# Shaping a minibinder against a universal stress protein

The target is a UspA-family nucleotide-binding universal stress protein from Halobacteria: MDRPLVVTDPSDRAPELIQEAGELAADADVPLHVLTVVSDEEFQNDAEVIDSIADVEGGSYNTTAEEYAESVANSAITDLLSNLDIETEAIGRAVEGDSERADTILSVAEDNDCDYIFLVGQRRRPTGKAVFGDTAQRVILNSDQYVVTLTE

The starting binder has 69 residues: SMTYEEKVKKLIEKLKEFKEELEEAERNGTKVPKSIPDEVLEALEEMDSKNLKRVIRVRVTAIFRKNQQ

Folding the sequences together gives this model.
């Protein structure tokens, strides 16, 4: 493991995955890239609240979707990885819709020469079968990297 | 249950109250609160976006630590 990438998302098991990726990166003595991808819709919903909070703080924000995504990644690093002695790099990306998430993840992994991709991708159906979400399935099928995933 | 707009309004109200408390402590040279008020944390936990909750929690914590110096 030389250049791991972990993808944040709002799933309940994302904190466990991010912490595990951080522990493995620390054991390997390598930096961890932390990627957040947001859609335009997610950004628009969250940006209204962020702008309202900025008014309370006595400032104004003109945050882009990509800057917001990077701040989410930085916040995950601060909240989940600050107890580890590792180097981290926060990466934010914005997409118009969910269909672009997988290609964006793959492009970031390629651009940073990543050898591992960590993402939450499996869900259990009521039958007990694990199935991949659309983004995870596309990443697995199209990546040249090792893909590490957790079942949600 | 609360609507999205009601949750946002509650969070903003609690953040304004907390900011005023910090500013009053600075003006008067009195003690800064020992921890982030439970009302702020409760309002934050009610937000629907996990990304937003994490970002705001980290920002609020950073502001609080800065005022404790």
């Amino acid at each position: 493991m030389d250049r791991p990438l972990v993808v944040t998302d709002p799933s309940d098991r994302a904190p466990e995955l991010i912490q595990e990726a951080g522990e493995l990166a620390a054991d390997a003595d390598v930096p961890l890239h932390v990627l957040t991808v947001v859609s335009d819709e997610e950004f628009q919903n969250d940006a209204e609240v962020i702008d309202s909070i900025a008014d309370v703080e006595g400032g104004s924000y003109n945050t882009t979707a990509e800057e917001y995504a990077e701040s989410v990644a930085n916040s995950a690093i601060t909240d989940l990885l600050s107890n580890l002695d590792i180097e981290t790099e926060a990466i934010g990306r914005a997409v118009e819709g969910d269909s672009e998430r997988a290609d964006t993840i793959l492009s970031v992994a390629e651009d940073n020469d990543c050898d591992y991709i960590f993402l939450v991708g499996q869900r259990r159906r009521p039958t007990g079968k694990a199935v991949f979400g659309d983004t995870a399935q596309r990443v697995i099928l199209n990546s040249d990297q090792y893909v590490v995933t957790l079942t949600e | 249950s609360m609507t999205y707009e009601e949750k946002v309004k509650k969070l903003i109200e609690k953040l304004k109250e907390f900011k005023e408390e910090l500013e009053e402590a600075e003006r008067n040279g009195t003690k800064v609160p020992k921890s982030i008020p439970d009302e702020v944390l409760e309002a934050l936990e009610e937000m629907d976006s996990k990304n937003l909750k994490r970002v705001i929690r980290v920002r609020v914590t950073a502001i609080f630590r800065k005022n404790q110096q």

The site centres on two helical stretches of the target. One, from N45 to E57, presents hydrophobic V49, I53 and V56 among acidic side chains. The other runs from Y68 to D79, and a loop carrying P10 and D12 adds to the site. The binder approaches mainly with helices 1 and 3.

All structures and binding outcomes here are computed rather than measured. Each round mutates the best design so far, called the reference, and is compared with it.

## The helical face and its edges

Round 1 combines L15I in helix 1 with V55A in helix 3. L15 rests against target I53, and V55 against target V72. The pair is predicted to impair binding, so the reference stays. The variant has no reliable bound structure. Alanine may leave a gap over V72, but this round cannot separate the mutations.

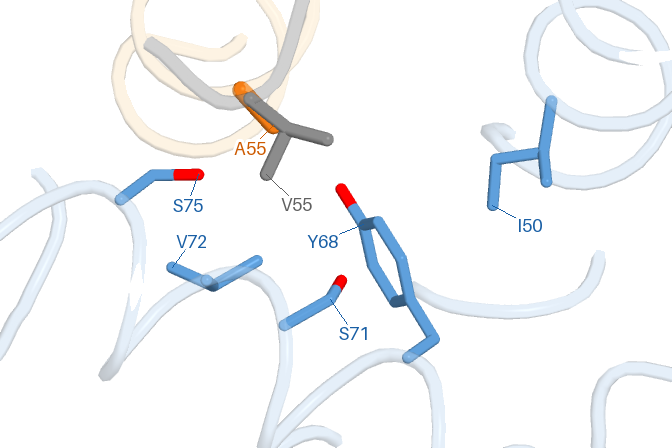
V55A near target I50, Y68 and V72, with the old side chain gray, the new one orange and target residues blue. In every panel, a dashed line is a polar contact in that particular model; the text follows the consensus of the predictions, so the two can differ.

Round 2 makes Y4F and S49I. Y4, in helix 1, hydrogen-bonds to the backbone of target N45, and loop residue S49 to target D46. Adding these mutations is expected to make binding weaker, and they are dropped. No convincing complex emerges. Both remove a hydroxyl group, so either lost hydrogen bond could be responsible.

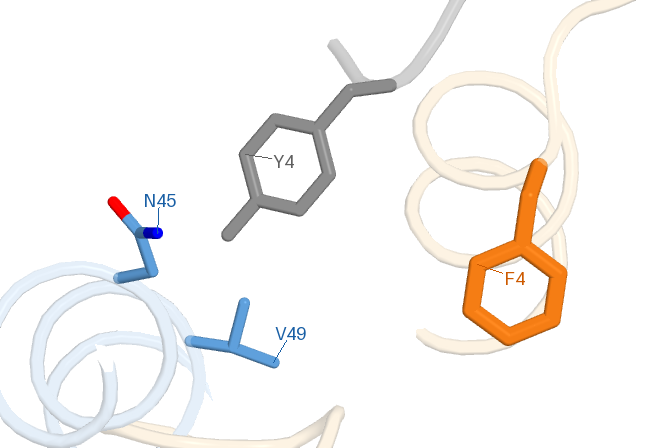
Y4F, overlaid on the reference pose, near target N45 and V49.

Round 3 tries I12P in helix 1 and I56V in helix 3. I12 touches target S52, while I56 lies against target V49 and I53. Should both be made, recognition is predicted to continue about unaltered, and the reference stands. Proline still meets S52, and the shorter valine keeps only I53. Proline usually strains a helix, and the contacts do not explain its tolerance here.

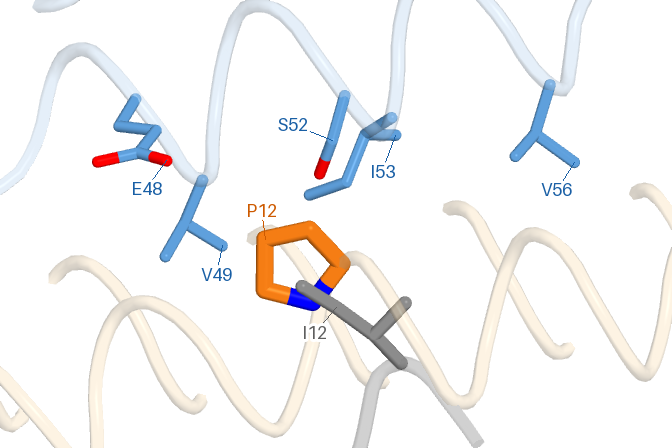
I12P beside target E48, V49 and S52.

Round 4 pairs E26K with R54L. E26, in helix 1, has no stable target contact. R54, in helix 3, lies across target S75, A76 and D79 and forms a salt bridge with D79. When introduced together, the mutations are predicted to improve binding, and both enter the reference. K26 stays free of the target, while L54 covers the same patch without the salt bridge. Leucine may supply that packing at a lower cost in lost flexibility, or K26 may help by making the binder less negative toward an acidic target. Neither effect is isolated.

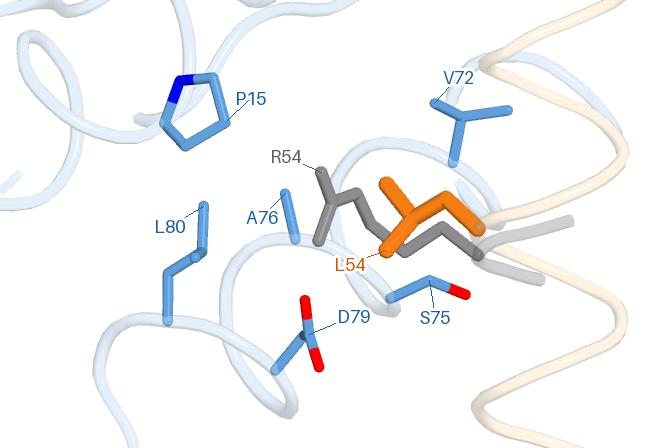
R54L among target V72, S75, A76 and D79.

Round 5 makes V8K in helix 1, where valine contacts target E48 and V49. V8K is predicted to improve binding greatly, and it is carried forward. Lysine keeps both contacts and adds a salt bridge to E48. Its hydrocarbon stem apparently stands in for valine while its charged tip reaches the acid. Elsewhere, binder L11 gains contact with target V49, and binder F18 with target V56. Against this, binder E5 comes near the like charge of E48, and binder K19 loses a hydrogen bond to the V56 backbone.

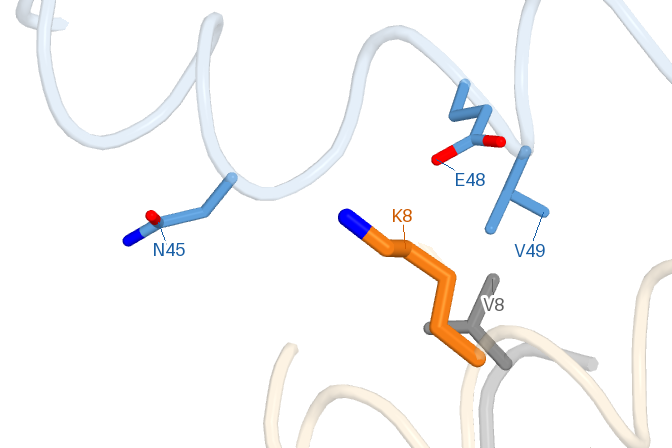
V8K beside target N45, E48 and V49.

## Helix 3 across the target's helices

Round 6 combines L54V and R59Y. L54 covers target S75, A76 and D79. R59 leans on target I53, pairs with the charge of E57 and hydrogen-bonds to S71. Adding these mutations is expected to make binding much weaker, and neither is kept. The variant cannot be placed with confidence. Tyrosine lacks arginine's charge, and valine has less reach than leucine and suits helices less well, so either may contribute.

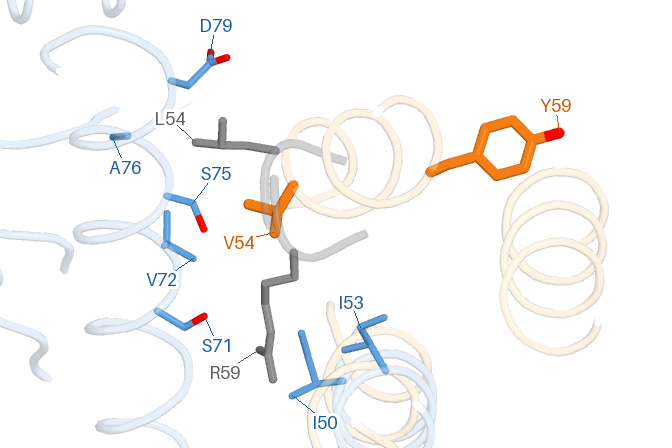
R59Y and L54V, overlaid on the reference pose, near target I53, S71, S75 and D79.

Round 7 makes L54F alone, replacing the same leucine over target S75, A76 and D79. With this mutation, recognition is expected to deteriorate sharply, so leucine stays. No dependable model of the complex results. The patch may accommodate a flexible aliphatic chain more readily than a rigid ring.

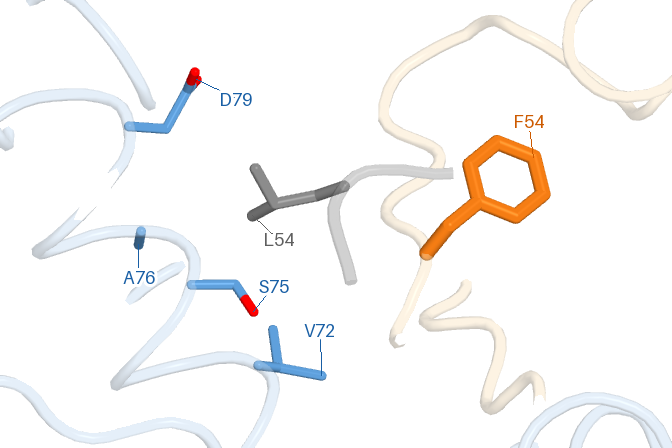
L54F, overlaid on the reference pose, near target S75, A76 and D79.

## Around the target's V49, I53 and V56

Round 8 makes L22N in helix 1, where leucine only grazes target V56. When introduced into this binder, L22N is predicted to impair binding severely, and it is discarded. The bound arrangement becomes uncertain. So light a contact hardly explains the loss; perhaps leucine supports the binder's own fold in a way that polar asparagine cannot.

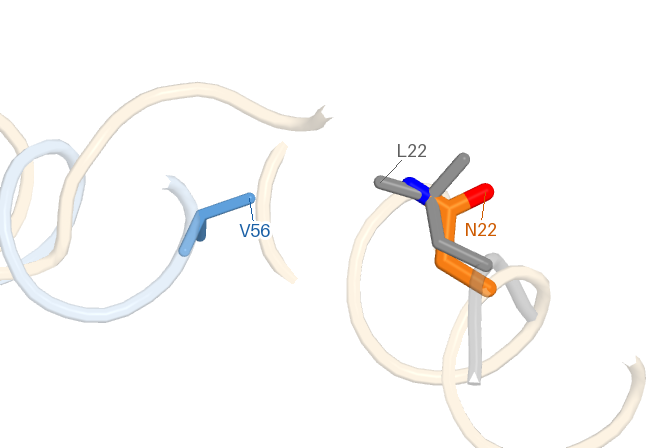
L22N, overlaid on the reference pose, near target V56.

Round 9 tries I12F. In the current reference, I12 sits against target E48, V49 and S52. I12F greatly impairs predicted binding, and isoleucine remains. The ring touches E48 and S52 but misses V49, and the salt bridges from binder K8 to target E48 and from binder R59 to target E57 disappear. Since the smaller proline is tolerated in round 3, excess bulk is a plausible cause.

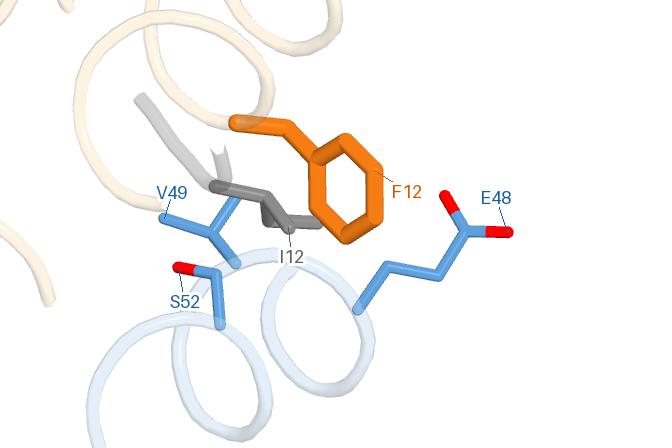
I12F beside target E48, V49 and S52.

Round 10 makes L15I alone. Here L15 only brushes target V49, S52, I53 and V56. Adding L15I is expected to make binding tighter, and it joins the reference. Isoleucine settles onto S52 and I53. Binder V55 gains contact with target I50, and binder I63 with target I53, while binder I12 leaves S52. Branching nearer the backbone may seat the helix more snugly. This points to V55A as the liability in round 1, although the surrounding sequence has since changed.

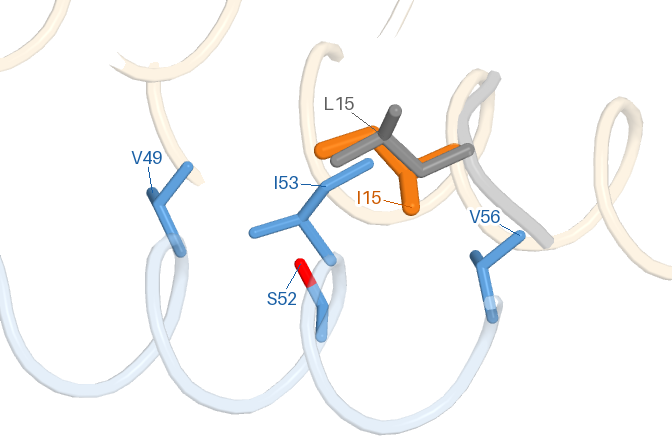
L15I among target V49, S52, I53 and V56.

Round 11 makes I63L in helix 3, where isoleucine contacts target I53, V56 and E57. Should I63L be made, recognition is predicted to deteriorate markedly, so the reference holds. Leucine merely skims V56. Binder R59 also loses target I53, and binder K8 loses its hydrogen bond to the backbone of target N45. The two side chains are isomers, so shape is the likely explanation.

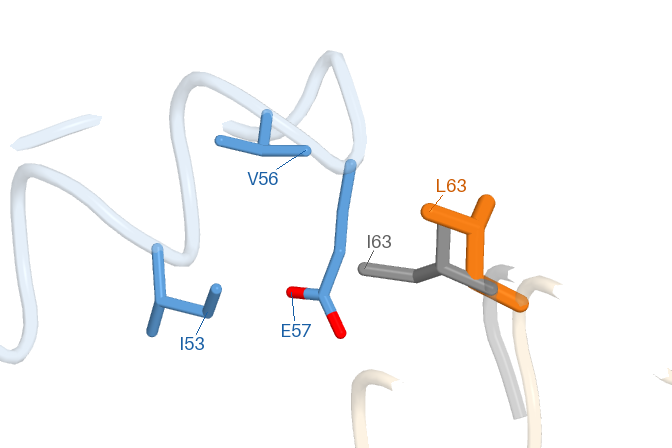
I63L beside target I53, V56 and E57.

## The rim and the positions beyond it

Round 12 makes M47V at a binder loop position with no persistent target contact. When introduced, M47V is predicted to impair binding greatly, and methionine is retained. Valine does not engage the target either, and binder I12 regains target S52. These contacts do not explain the outcome. One possibility is a change in the loop that carries binder S49.

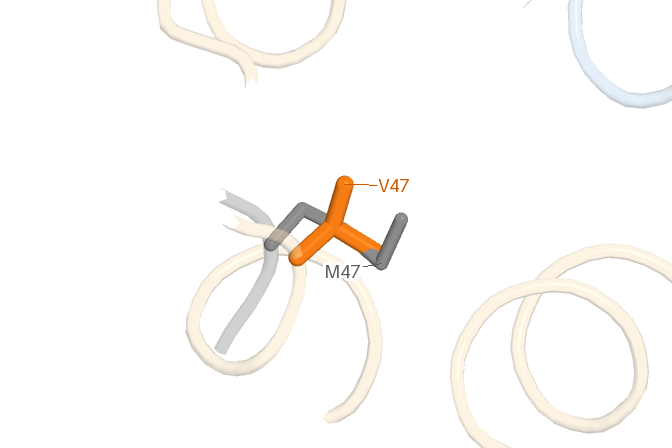
M47V, with no target residue close enough to draw.

Round 13 combines K9Q in helix 1 with S35K in helix 2. Neither original residue holds a contact with the target. The pair is predicted to weaken binding a great deal and is dropped. Q9 hydrogen-bonds to target E48, while K35 stays unengaged. Binder I12 regains target S52, and binder V58 loses target D79. The cause is unclear, but a new hydrogen bond evidently does not guarantee a better prediction.

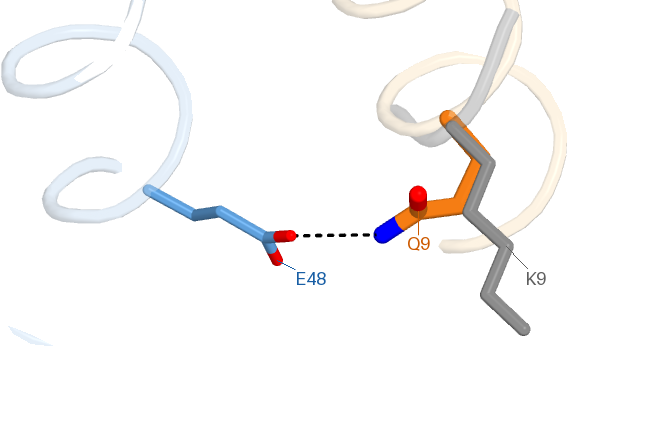
K9Q beside target E48.

Round 14 makes E20T at a helix 1 position without a lasting target contact. Adding E20T should make little difference to predicted binding, and the reference is unchanged. Threonine also stays off the target, which may explain the indifference. The hydrogen bond to the backbone of target N45 passes from binder K8 to binder Y4.

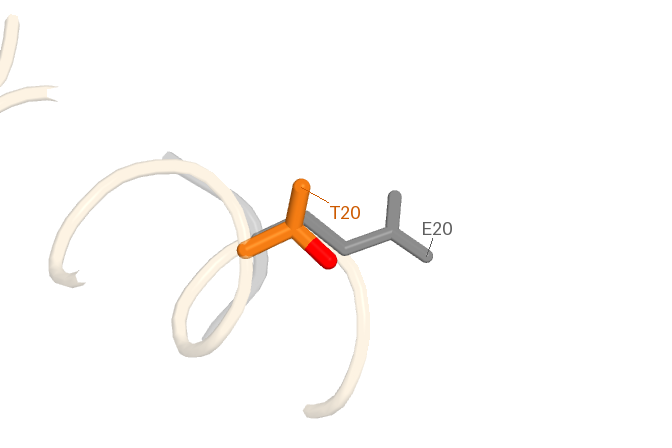
E20T, with no target residue near enough to show.

Round 15 pairs K19N with K50Y. K19, in helix 1, lies along target D55 and V56 and forms a salt bridge with D55. K50, in helix 3, rests on target P10, hydrogen-bonds to its backbone and pairs with target D12. Should both mutations be made, recognition is expected to deteriorate steeply, so the lysines stay. The variant finds no well-defined placement. Each mutation removes a positive charge facing an aspartate, and either loss could matter.

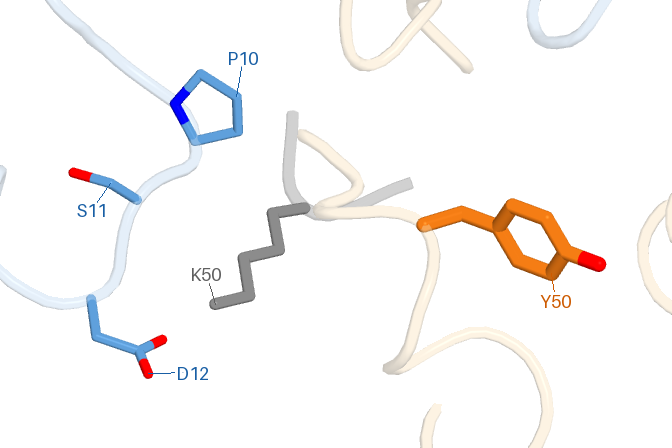
K50Y, overlaid on the reference pose, near target P10, S11 and D12.

Round 16 makes A62K and F64W in helix 3, where neither residue consistently touches the target. When introduced, they have essentially no predicted effect on binding and are not adopted. Binder I12 regains target S52, but both new side chains remain outside the interface, which probably leaves room for their bulk.

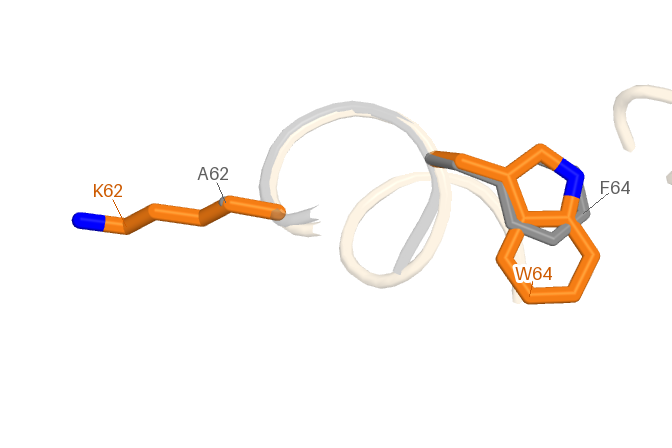
A62K and F64W, with no target residue close enough to draw.

## What the target wants from a binder

The best design is the reference from round 10, carrying V8K, L15I, E26K and R54L. Its complex is confidently modelled, and it is predicted to bind far better than the starting binder.

Its sequence is: SMTYEEKKKKLIEKIKEFKEELEEAKRNGTKVPKSIPDEVLEALEEMDSKNLKLVIRVRVTAIFRKNQQ

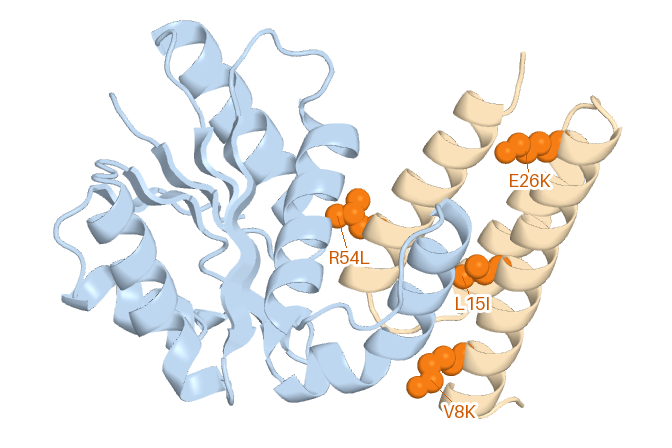
The final complex, with the target pale blue, the binder pale orange and side chains that differ from the start as orange spheres.

The predictions favor a closely fitted aliphatic centre. Binder I12, I15, L52, I56 and I63 cover the target helix bearing V49, I53 and V56, with isoleucine preferred over leucine at 15 and 63. Binder L54, V55 and V58 cover the stretch from target V72 to D79.

Around that centre, they favor positive side chains facing the target's acids: binder K8 with E48, K19 with D55, K50 with D12, R57 with D79 and R59 with E57. Only K8 is supported by a single mutation. Hydroxyl groups at binder 4 and 49, both hydrogen-bonded to target D46 in the final model, also appear worth keeping.

The predictions disfavor phenylalanine at binder 12 or 54, removing K19 and K50 together, and probably shrinking V55. They also disfavor L22N and M47V, so a residue with little or no target contact is not necessarily free to change.